# Substitutions in a minibinder against a dodecin family protein

The target is a dodecin family protein from Lutibacter sp.

Target sequence: MAVMKVIEVMASSTKNWEEATKNAVAHASKSVKHIKSAFVQSQSVVINNNSVEEFRVNVKITFEVK

Starting minibinder: SNNRIVLEFPNYPGPESGPLDGIGQFIKALAELLEKGKLPAVLKVLRQILIFQWPRFSKEIRELVIKLIKKLPKDARDFYLEIAKKQ

Predicted starting complex, target first:
Amino acid sequence: MAVMKVIEVMASSTKNWEEATKNAVAHASKSVKHIKSAFVQSQSVVINNNSVEEFRVNVKITFEVK
Amino acid sequence: SNNRIVLEFPNYPGPESGPLDGIGQFIKALAELLEKGKLPAVLKVLRQILIFQWPRFSKEIRELVIKLIKKLPKDARDFYLEIAKKQ
């Protein structure tokens, strides 16, 4: 019998949404074990004046509770 | 405070409402930023859309992106149209 828990993480990158997603999973893996999936719920961009400050992602990370 | 803008779109398809509406509004917001002179930011975001999001877009959304590219200065326009055609 497997029980899953979902946490929601917002992560960012100055480069792109792909790196932001990798950052989210990497950070979560330091706190939780048995990560099974990561679902990017949304993407966003922060623009300050005339430049992109950061790319953001909201990610739902699912992991197995033992 | 600063002139800081946050634009967001969801990452899931929907036939009548969901991501297609949000993506369309996001692309239109980029076009408005271009008209306000925020070219460097628009170019950076547009590049990421073409590299990472283009395969997920419907024909209608792709047409909105092409219309935005056609509003760019000539040198950037030709470059981004070529990238979009290779996708």

All structures and binding effects described here come from computation, and none has been measured.

## 1. V6I

The predicted grip of the V6I variant on the target loosens. Position 6 lies in the binder's first strand, which pairs with a target strand, and both valine and isoleucine rest against target V46. The extra carbon finds no new partner, while binder N3 loses its backbone hydrogen bond to target N49 and binder N11 leaves target Q43. The larger residue may disturb the strand pairing.

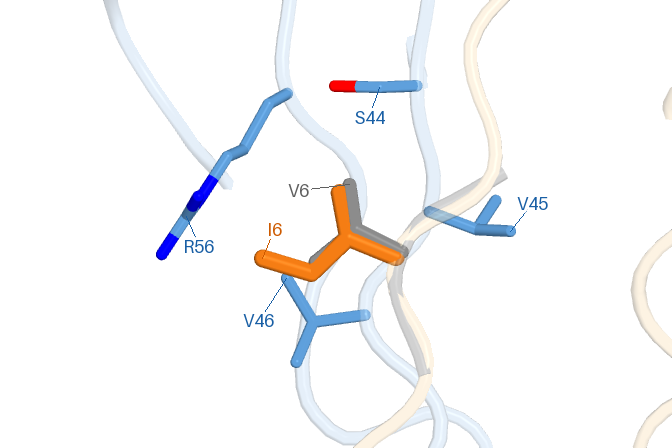
V6I beside target S44, V45, V46 and R56, with the old side chain in gray, the new one in orange and target residues in blue. These views use one predicted model apiece and draw its polar contacts as dashes; a bond that most other predictions lack is treated as absent in the text.

## 2. Q48Y

Q48Y is expected to weaken binding greatly. In the binder's second helix, Q48 lies against target N16, W17 and F55. With tyrosine, no reliable bound arrangement emerges. A rigid ring probably cannot fit where the slender, flexible glutamine does.

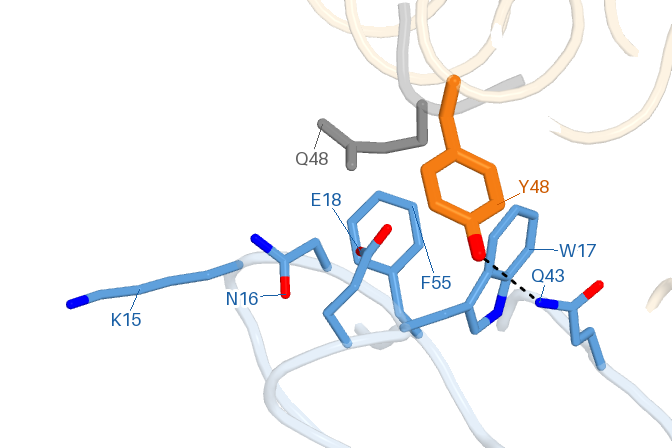
Q48Y with target N16, W17, F55 and nearby residues.

## 3. R56T

R56T likely makes the binder, relative to the running best, a looser binder. Binder R56, in the second helix, only grazes target Q43, and the shorter threonine makes no lasting contact. Target Q43 gains a hydrogen bond from binder Q53 but loses its packing with binder N11. These small shifts do not clearly explain the decline.

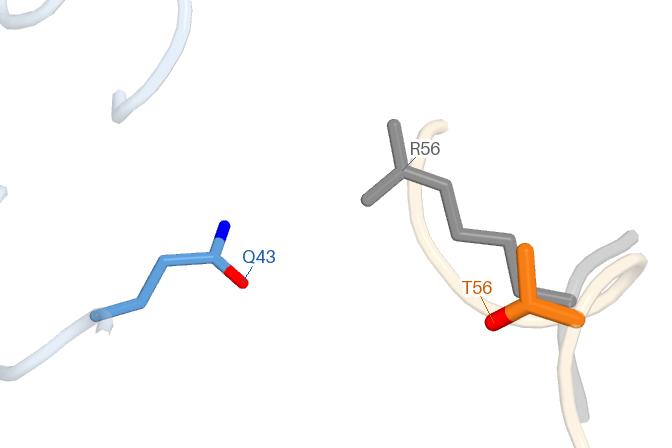
R56T near target Q43.

## 4. F9E

Should F9E be adopted, the target is predicted to be held far more weakly. Binder F9, in the first strand, packs against target W17 and Q43 and shares a backbone hydrogen bond with Q43. The variant cannot be placed on the target with confidence. Glutamate presumably fails because it puts a charge where an aromatic ring covered the tryptophan's largely nonpolar surface.

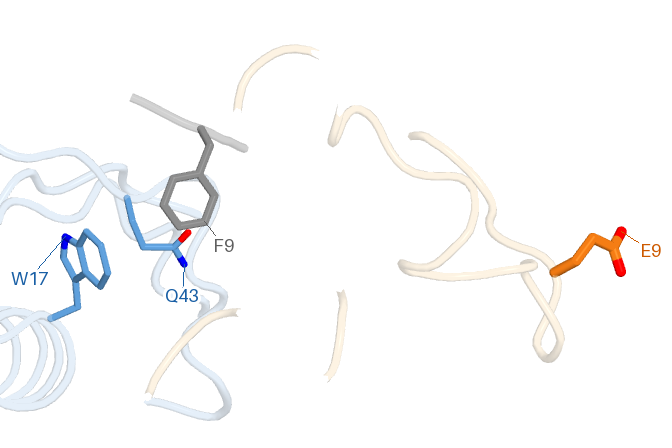
F9E near target W17 and Q43, with the variant overlaid on the earlier design's pose.

## 5. R4M

The modelled grip of the R4M variant slackens. At the start of the binder's first strand, R4 lies against target V46 and forms a salt bridge with target E53, though it also sits near the positive target R56. Methionine keeps the V46 contact and reaches target N48, but cannot form the salt bridge, and binder N11 slips off target Q43. The charge pair seems to be worth more than the added packing and the relief from repulsion.

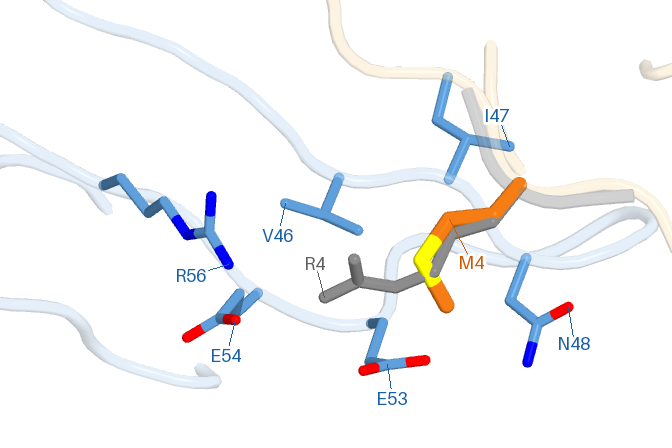
R4M among target V46, N48, E53 and R56.

## 6. N11A

N11A is expected to weaken binding. Binder N11, at the far end of the first strand, hydrogen-bonds through its side chain to the backbone of target V40. Alanine retains the backbone bond to target Q41 and touches target V40, S42 and Q43, while binder Q53 gains a hydrogen bond to Q43. A methyl group cannot replace the amide's bond to V40, which probably accounts for the loss.

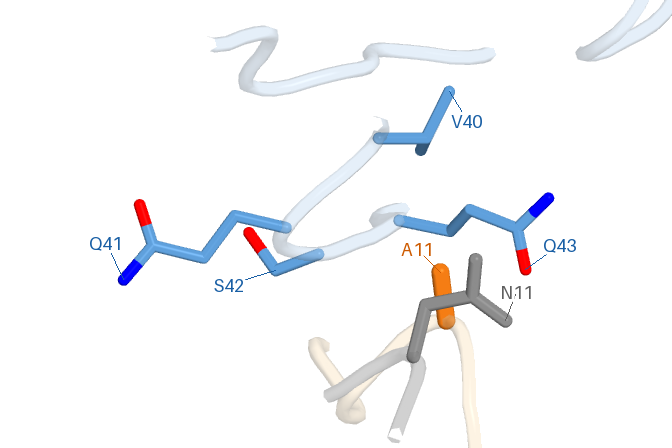
N11A alongside target V40, Q41, S42 and Q43.

## 7. E8Y and K44E

E8Y and K44E together likely make a far looser binder than the running best. In the binder's first strand, E8 hydrogen-bonds to target S42 and packs against S42 and S44. In its second helix, K44 bonds to the backbone of target T14 and lies across target V52 and F55. The variant has no dependable docked structure. Either the bulky ring or the charge reversal could be responsible, and this step cannot separate them.

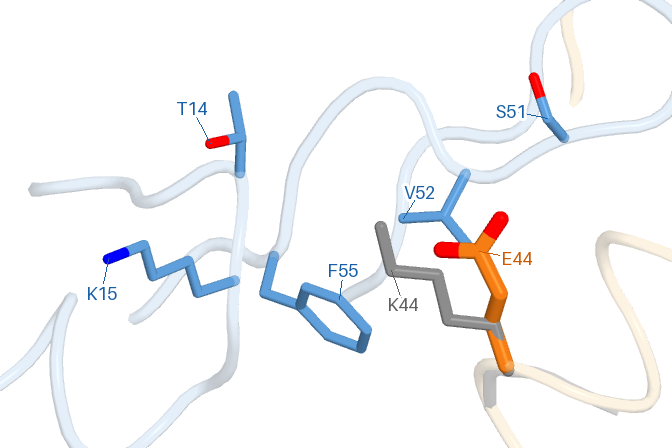
K44E with target T14, V52, F55 and their neighbours.

## 8. G37N

Should G37N be adopted, the computed hold on the target will be weaker. This binder loop position only brushes target N50, with either residue. Binder K38 gains packing against N50, while binder N11 loses it against target Q43. The contacts offer no clear cause, although the loop may benefit from glycine's backbone freedom.

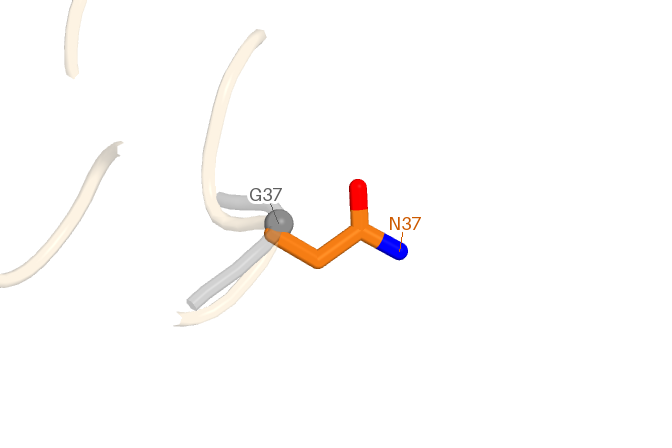
G37N, with no target residue close enough to be drawn.

## 9. E8H

The predicted grip of the E8H variant loosens sharply. Histidine replaces the binder glutamate that engages target S42 and S44, and no convincing complex results. Position 8 is therefore sensitive by itself, so E8Y could have sufficed for the decline in step 7. A flexible carboxylate appears to suit these serines better than a ring does.

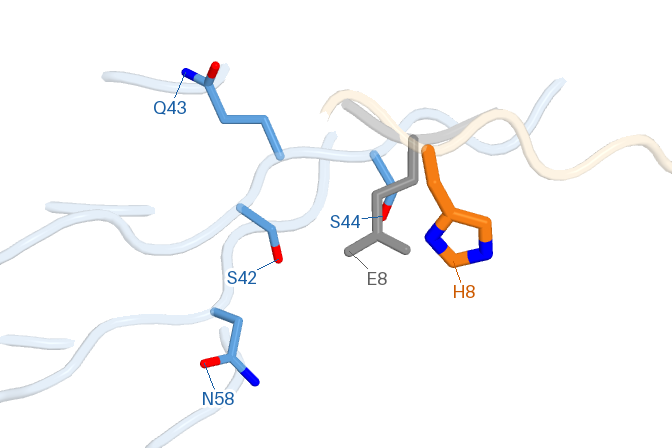
E8H facing target S42, Q43, S44 and N58.

## 10. V45F and Q53G

V45F combined with Q53G is expected to weaken binding severely. Both sit in the binder's second helix, where V45 meets the target's own V45 and Q53 rests on target W17. The variant's position on the target is uncertain. Phenylalanine may crowd a snug contact, and glycine removes a side chain and may destabilize the helix, but their shares are unknown.

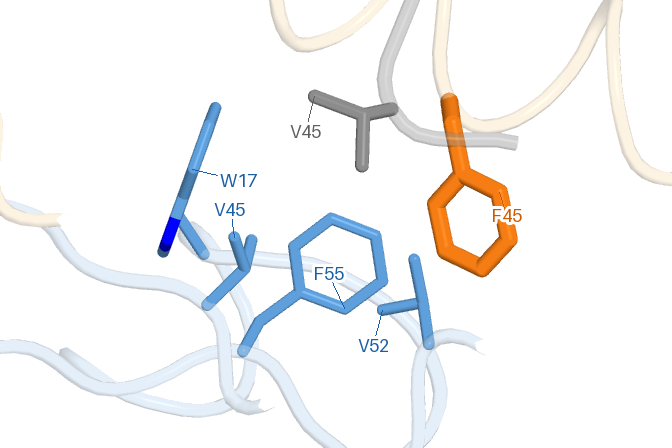
V45F among target W17, V45, V52 and F55.

## 11. A41L

A41L likely makes the binder much looser than the running best. Binder A41, early in the second helix, nestles against target I47 and S51 and shares a backbone hydrogen bond with target N50. Leucine yields no trustworthy binding geometry. The chains approach so closely here that a larger side chain probably pushes them apart.

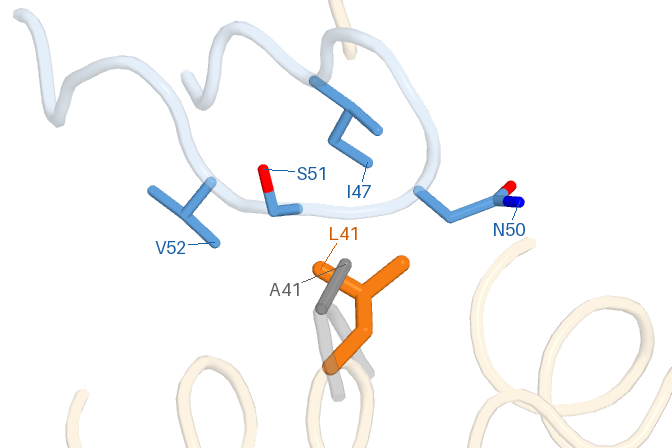
A41L against target I47, N50, S51 and V52.

## 12. I49L

Should I49L be adopted, the target is predicted to be held more tightly. Both residues pack against target W17 from the binder's second helix. With leucine, binder F26 in the first helix also reaches W17, and binder N11 gains packing against target V40 and Q41. Leucine branches farther from the backbone and suits helices well, which may let the surrounding residues settle around the tryptophan. I49L enters the running best.

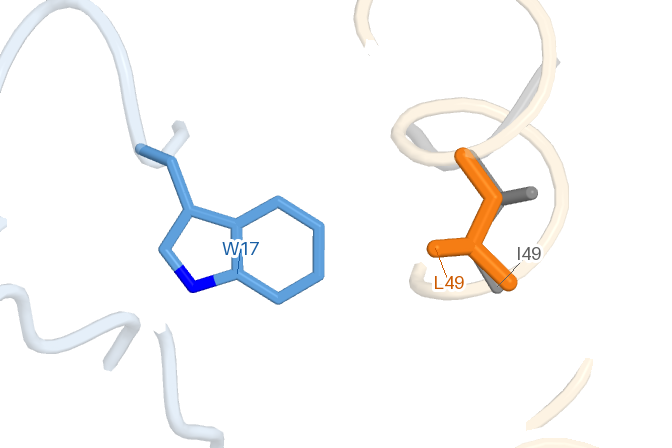
I49L next to target W17.

## 13. K44R

The modelled grip of the K44R variant neither tightens nor loosens appreciably. Arginine preserves the binder lysine's hydrogen bond to the backbone of target T14 and its packing on target V52 and F55. It adds a bond to the V52 backbone, while binder Q48 loses contact with target N16. The two long, positive side chains seem interchangeable, and the running best keeps lysine.

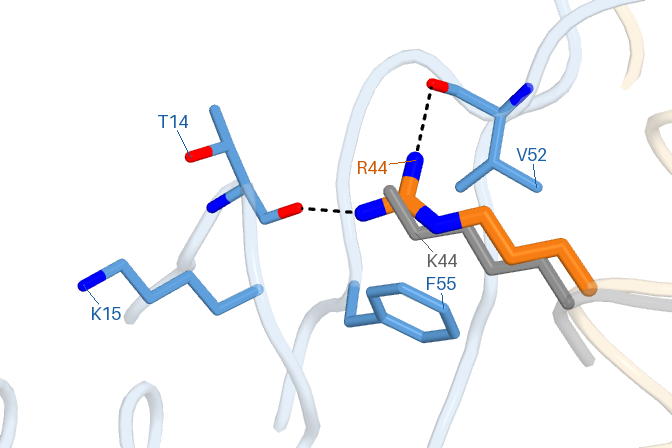
K44R with target T14, K15, V52 and F55.

## 14. P10R

P10R is expected to improve binding. Binder P10, in the first strand, only skims target Q41, S42 and Q43, whereas arginine packs against Q41. Meanwhile, binder N11 gives up packing on target V40 and Q41, and binder Y12 leaves target F39, so the contacts alone do not explain the gain. Removing proline's constraint from a pairing strand may help. P10R joins I49L in the running best.

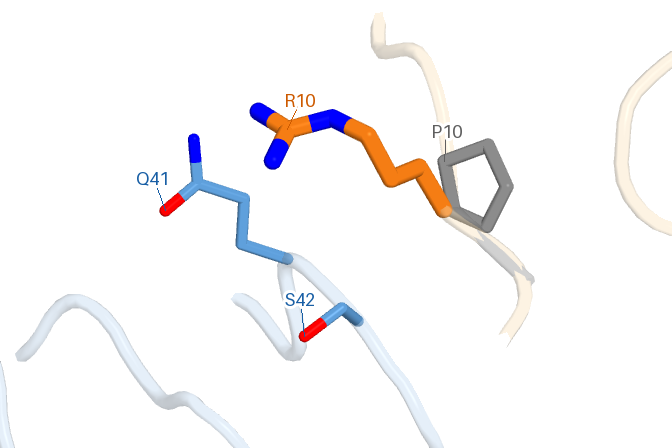
P10R beside target Q41 and S42.

## 15. R4Y and V45S

R4Y with V45S likely leaves the binder far looser than the running best, and no bound structure is predicted with confidence. Tyrosine cannot make binder R4's salt bridge to target E53, and serine puts a small polar group where binder V45 met target V45. The first loss echoes step 5, but neither substitution can be assigned this larger decline alone.

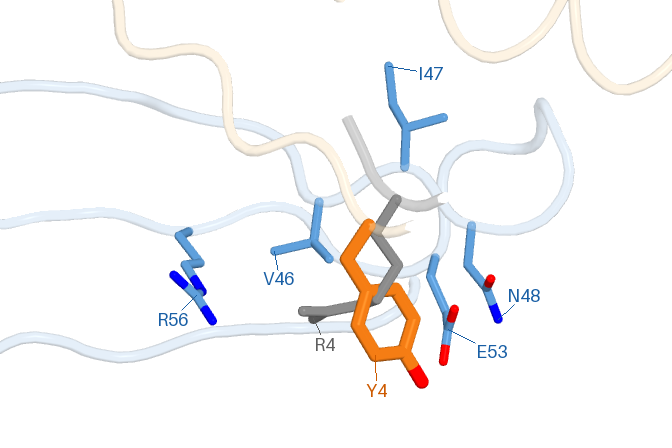
R4Y near target V46, N48, E53 and R56.

## 16. N3T and L49M

Should N3T and L49M be adopted, the target is expected to be held more weakly. In the loop before the binder's first strand, N3 now hydrogen-bonds to target N49 through its side chain, whereas threonine bonds backbone to backbone. Methionine, like leucine, packs against target W17, and binder F52 gains contact with target N16. The lost amide or methionine's greater flexibility could be the cost, but the two are not tested apart.

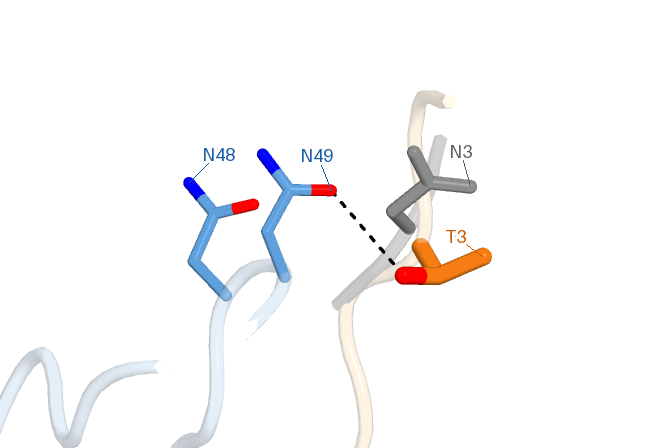
N3T close to target N48 and N49.

## 17. K44M

The computed grip of the K44M variant stays about the same. Methionine gives up the binder lysine's charge and its bond to the backbone of target T14, yet still lies across target V52 and F55. Taken with step 13, this suggests that packing by a long side chain matters more here than positive charge. The substitution is not carried forward.

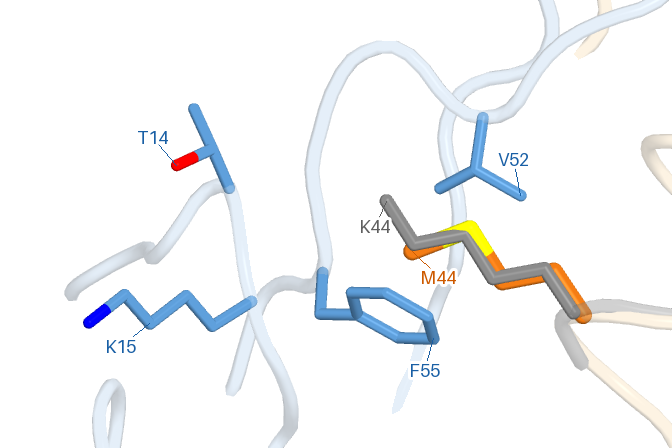
K44M with target T14, K15, V52 and F55.

## 18. K38I

K38I is expected to leave binding essentially as is. In the loop before the binder's second helix, K38 hydrogen-bonds to the backbone of target N49. Isoleucine trades that bond for packing against target N50, and binder V6 regains contact with target V46. The changes appear to offset each other, and lysine stays.

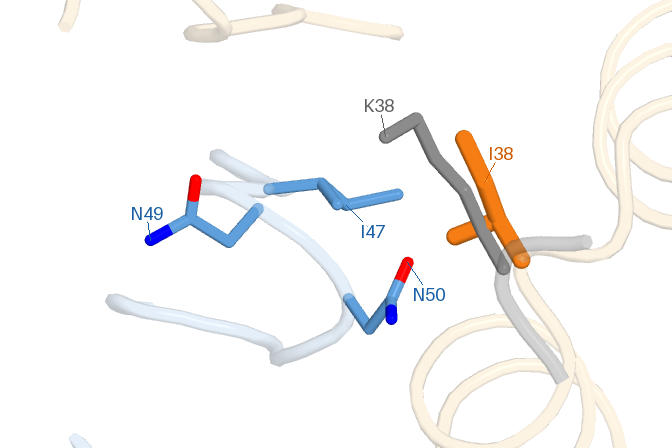
K38I near target I47, N49 and N50.

## 19. P40L and Q53N

P40L and Q53N together likely make a tighter binder than the running best. Near the start of the binder's second helix, P40 scarcely reaches target N50. Leucine packs against it and forms a hydrogen bond through the backbone, plausibly using the NH that proline lacks. Farther along, binder Q53 by now only grazes target W17, E18 and Q43, whereas the shorter asparagine hydrogen-bonds to Q43.

Binder K38 exchanges its bond to the backbone of target N49 for one to the side chain, and packs against target N49 and N50. Binder K44 loses its bond to target T14. Neither substitution can take the credit alone, and both are kept.

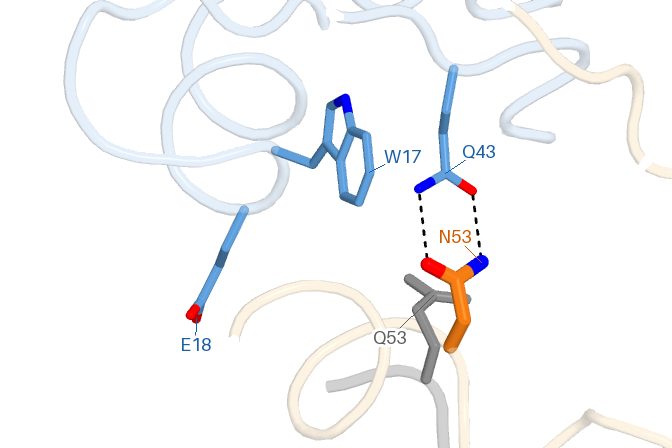
Q53N with target W17, E18 and Q43.

## The final design and what the target favors

The best design carries P10R, P40L, I49L and Q53N. It is predicted to bind far better than the starting design, through a confidently modelled interface.

Final minibinder: SNNRIVLEFRNYPGPESGPLDGIGQFIKALAELLEKGKLLAVLKVLRQLLIFNWPRFSKEIRELVIKLIKKLPKDARDFYLEIAKKQ

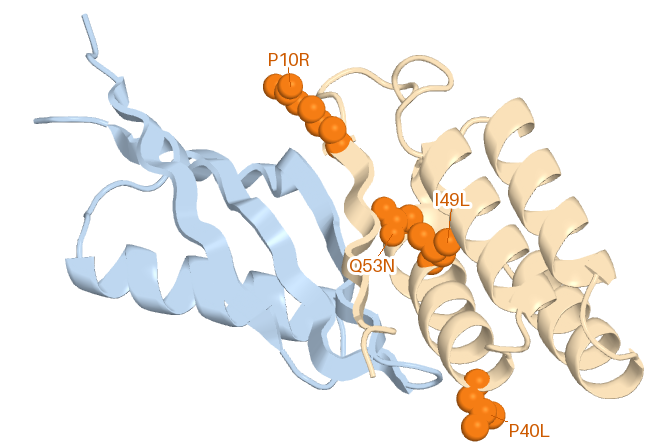
The final complex, with the target in pale blue, the binder in pale orange and the side chains that differ from the start as orange spheres.

The predictions favor a binder strand whose backbone pairs with target Q41, Q43, V45 and I47. Along that strand, they favor arginine at binder position 4 for target E53, valine over isoleucine at 6, glutamate at 8 for target S42 and S44, phenylalanine at 9, and asparagine at 11 for the backbone of target V40. Arginine does better than proline at 10, although it keeps no steady contact in the final model.

The binder's helices supply most of the nonpolar packing. In the final model, binder F26, Q48, L49 and F52 surround target W17, with leucine preferred to isoleucine at 49. Binder V45 meets target V45, although it is never varied alone, and lysine, arginine or methionine at 44 can cover target V52 and F55. Binder residues 39 to 41 offer backbone hydrogen bonds to target N50, with a small alanine at 41. L40 and N53, which bonds to target Q43, are favored as a pair.

The changes predicted to cost most on their own are added bulk at binder positions 41 and 48, histidine at 8, and a negative charge in place of the ring at 9. The predictions also argue against removing the side-chain interactions of binder R4 and N11, and for keeping binder G37 and R56 despite their marginal contact with the target.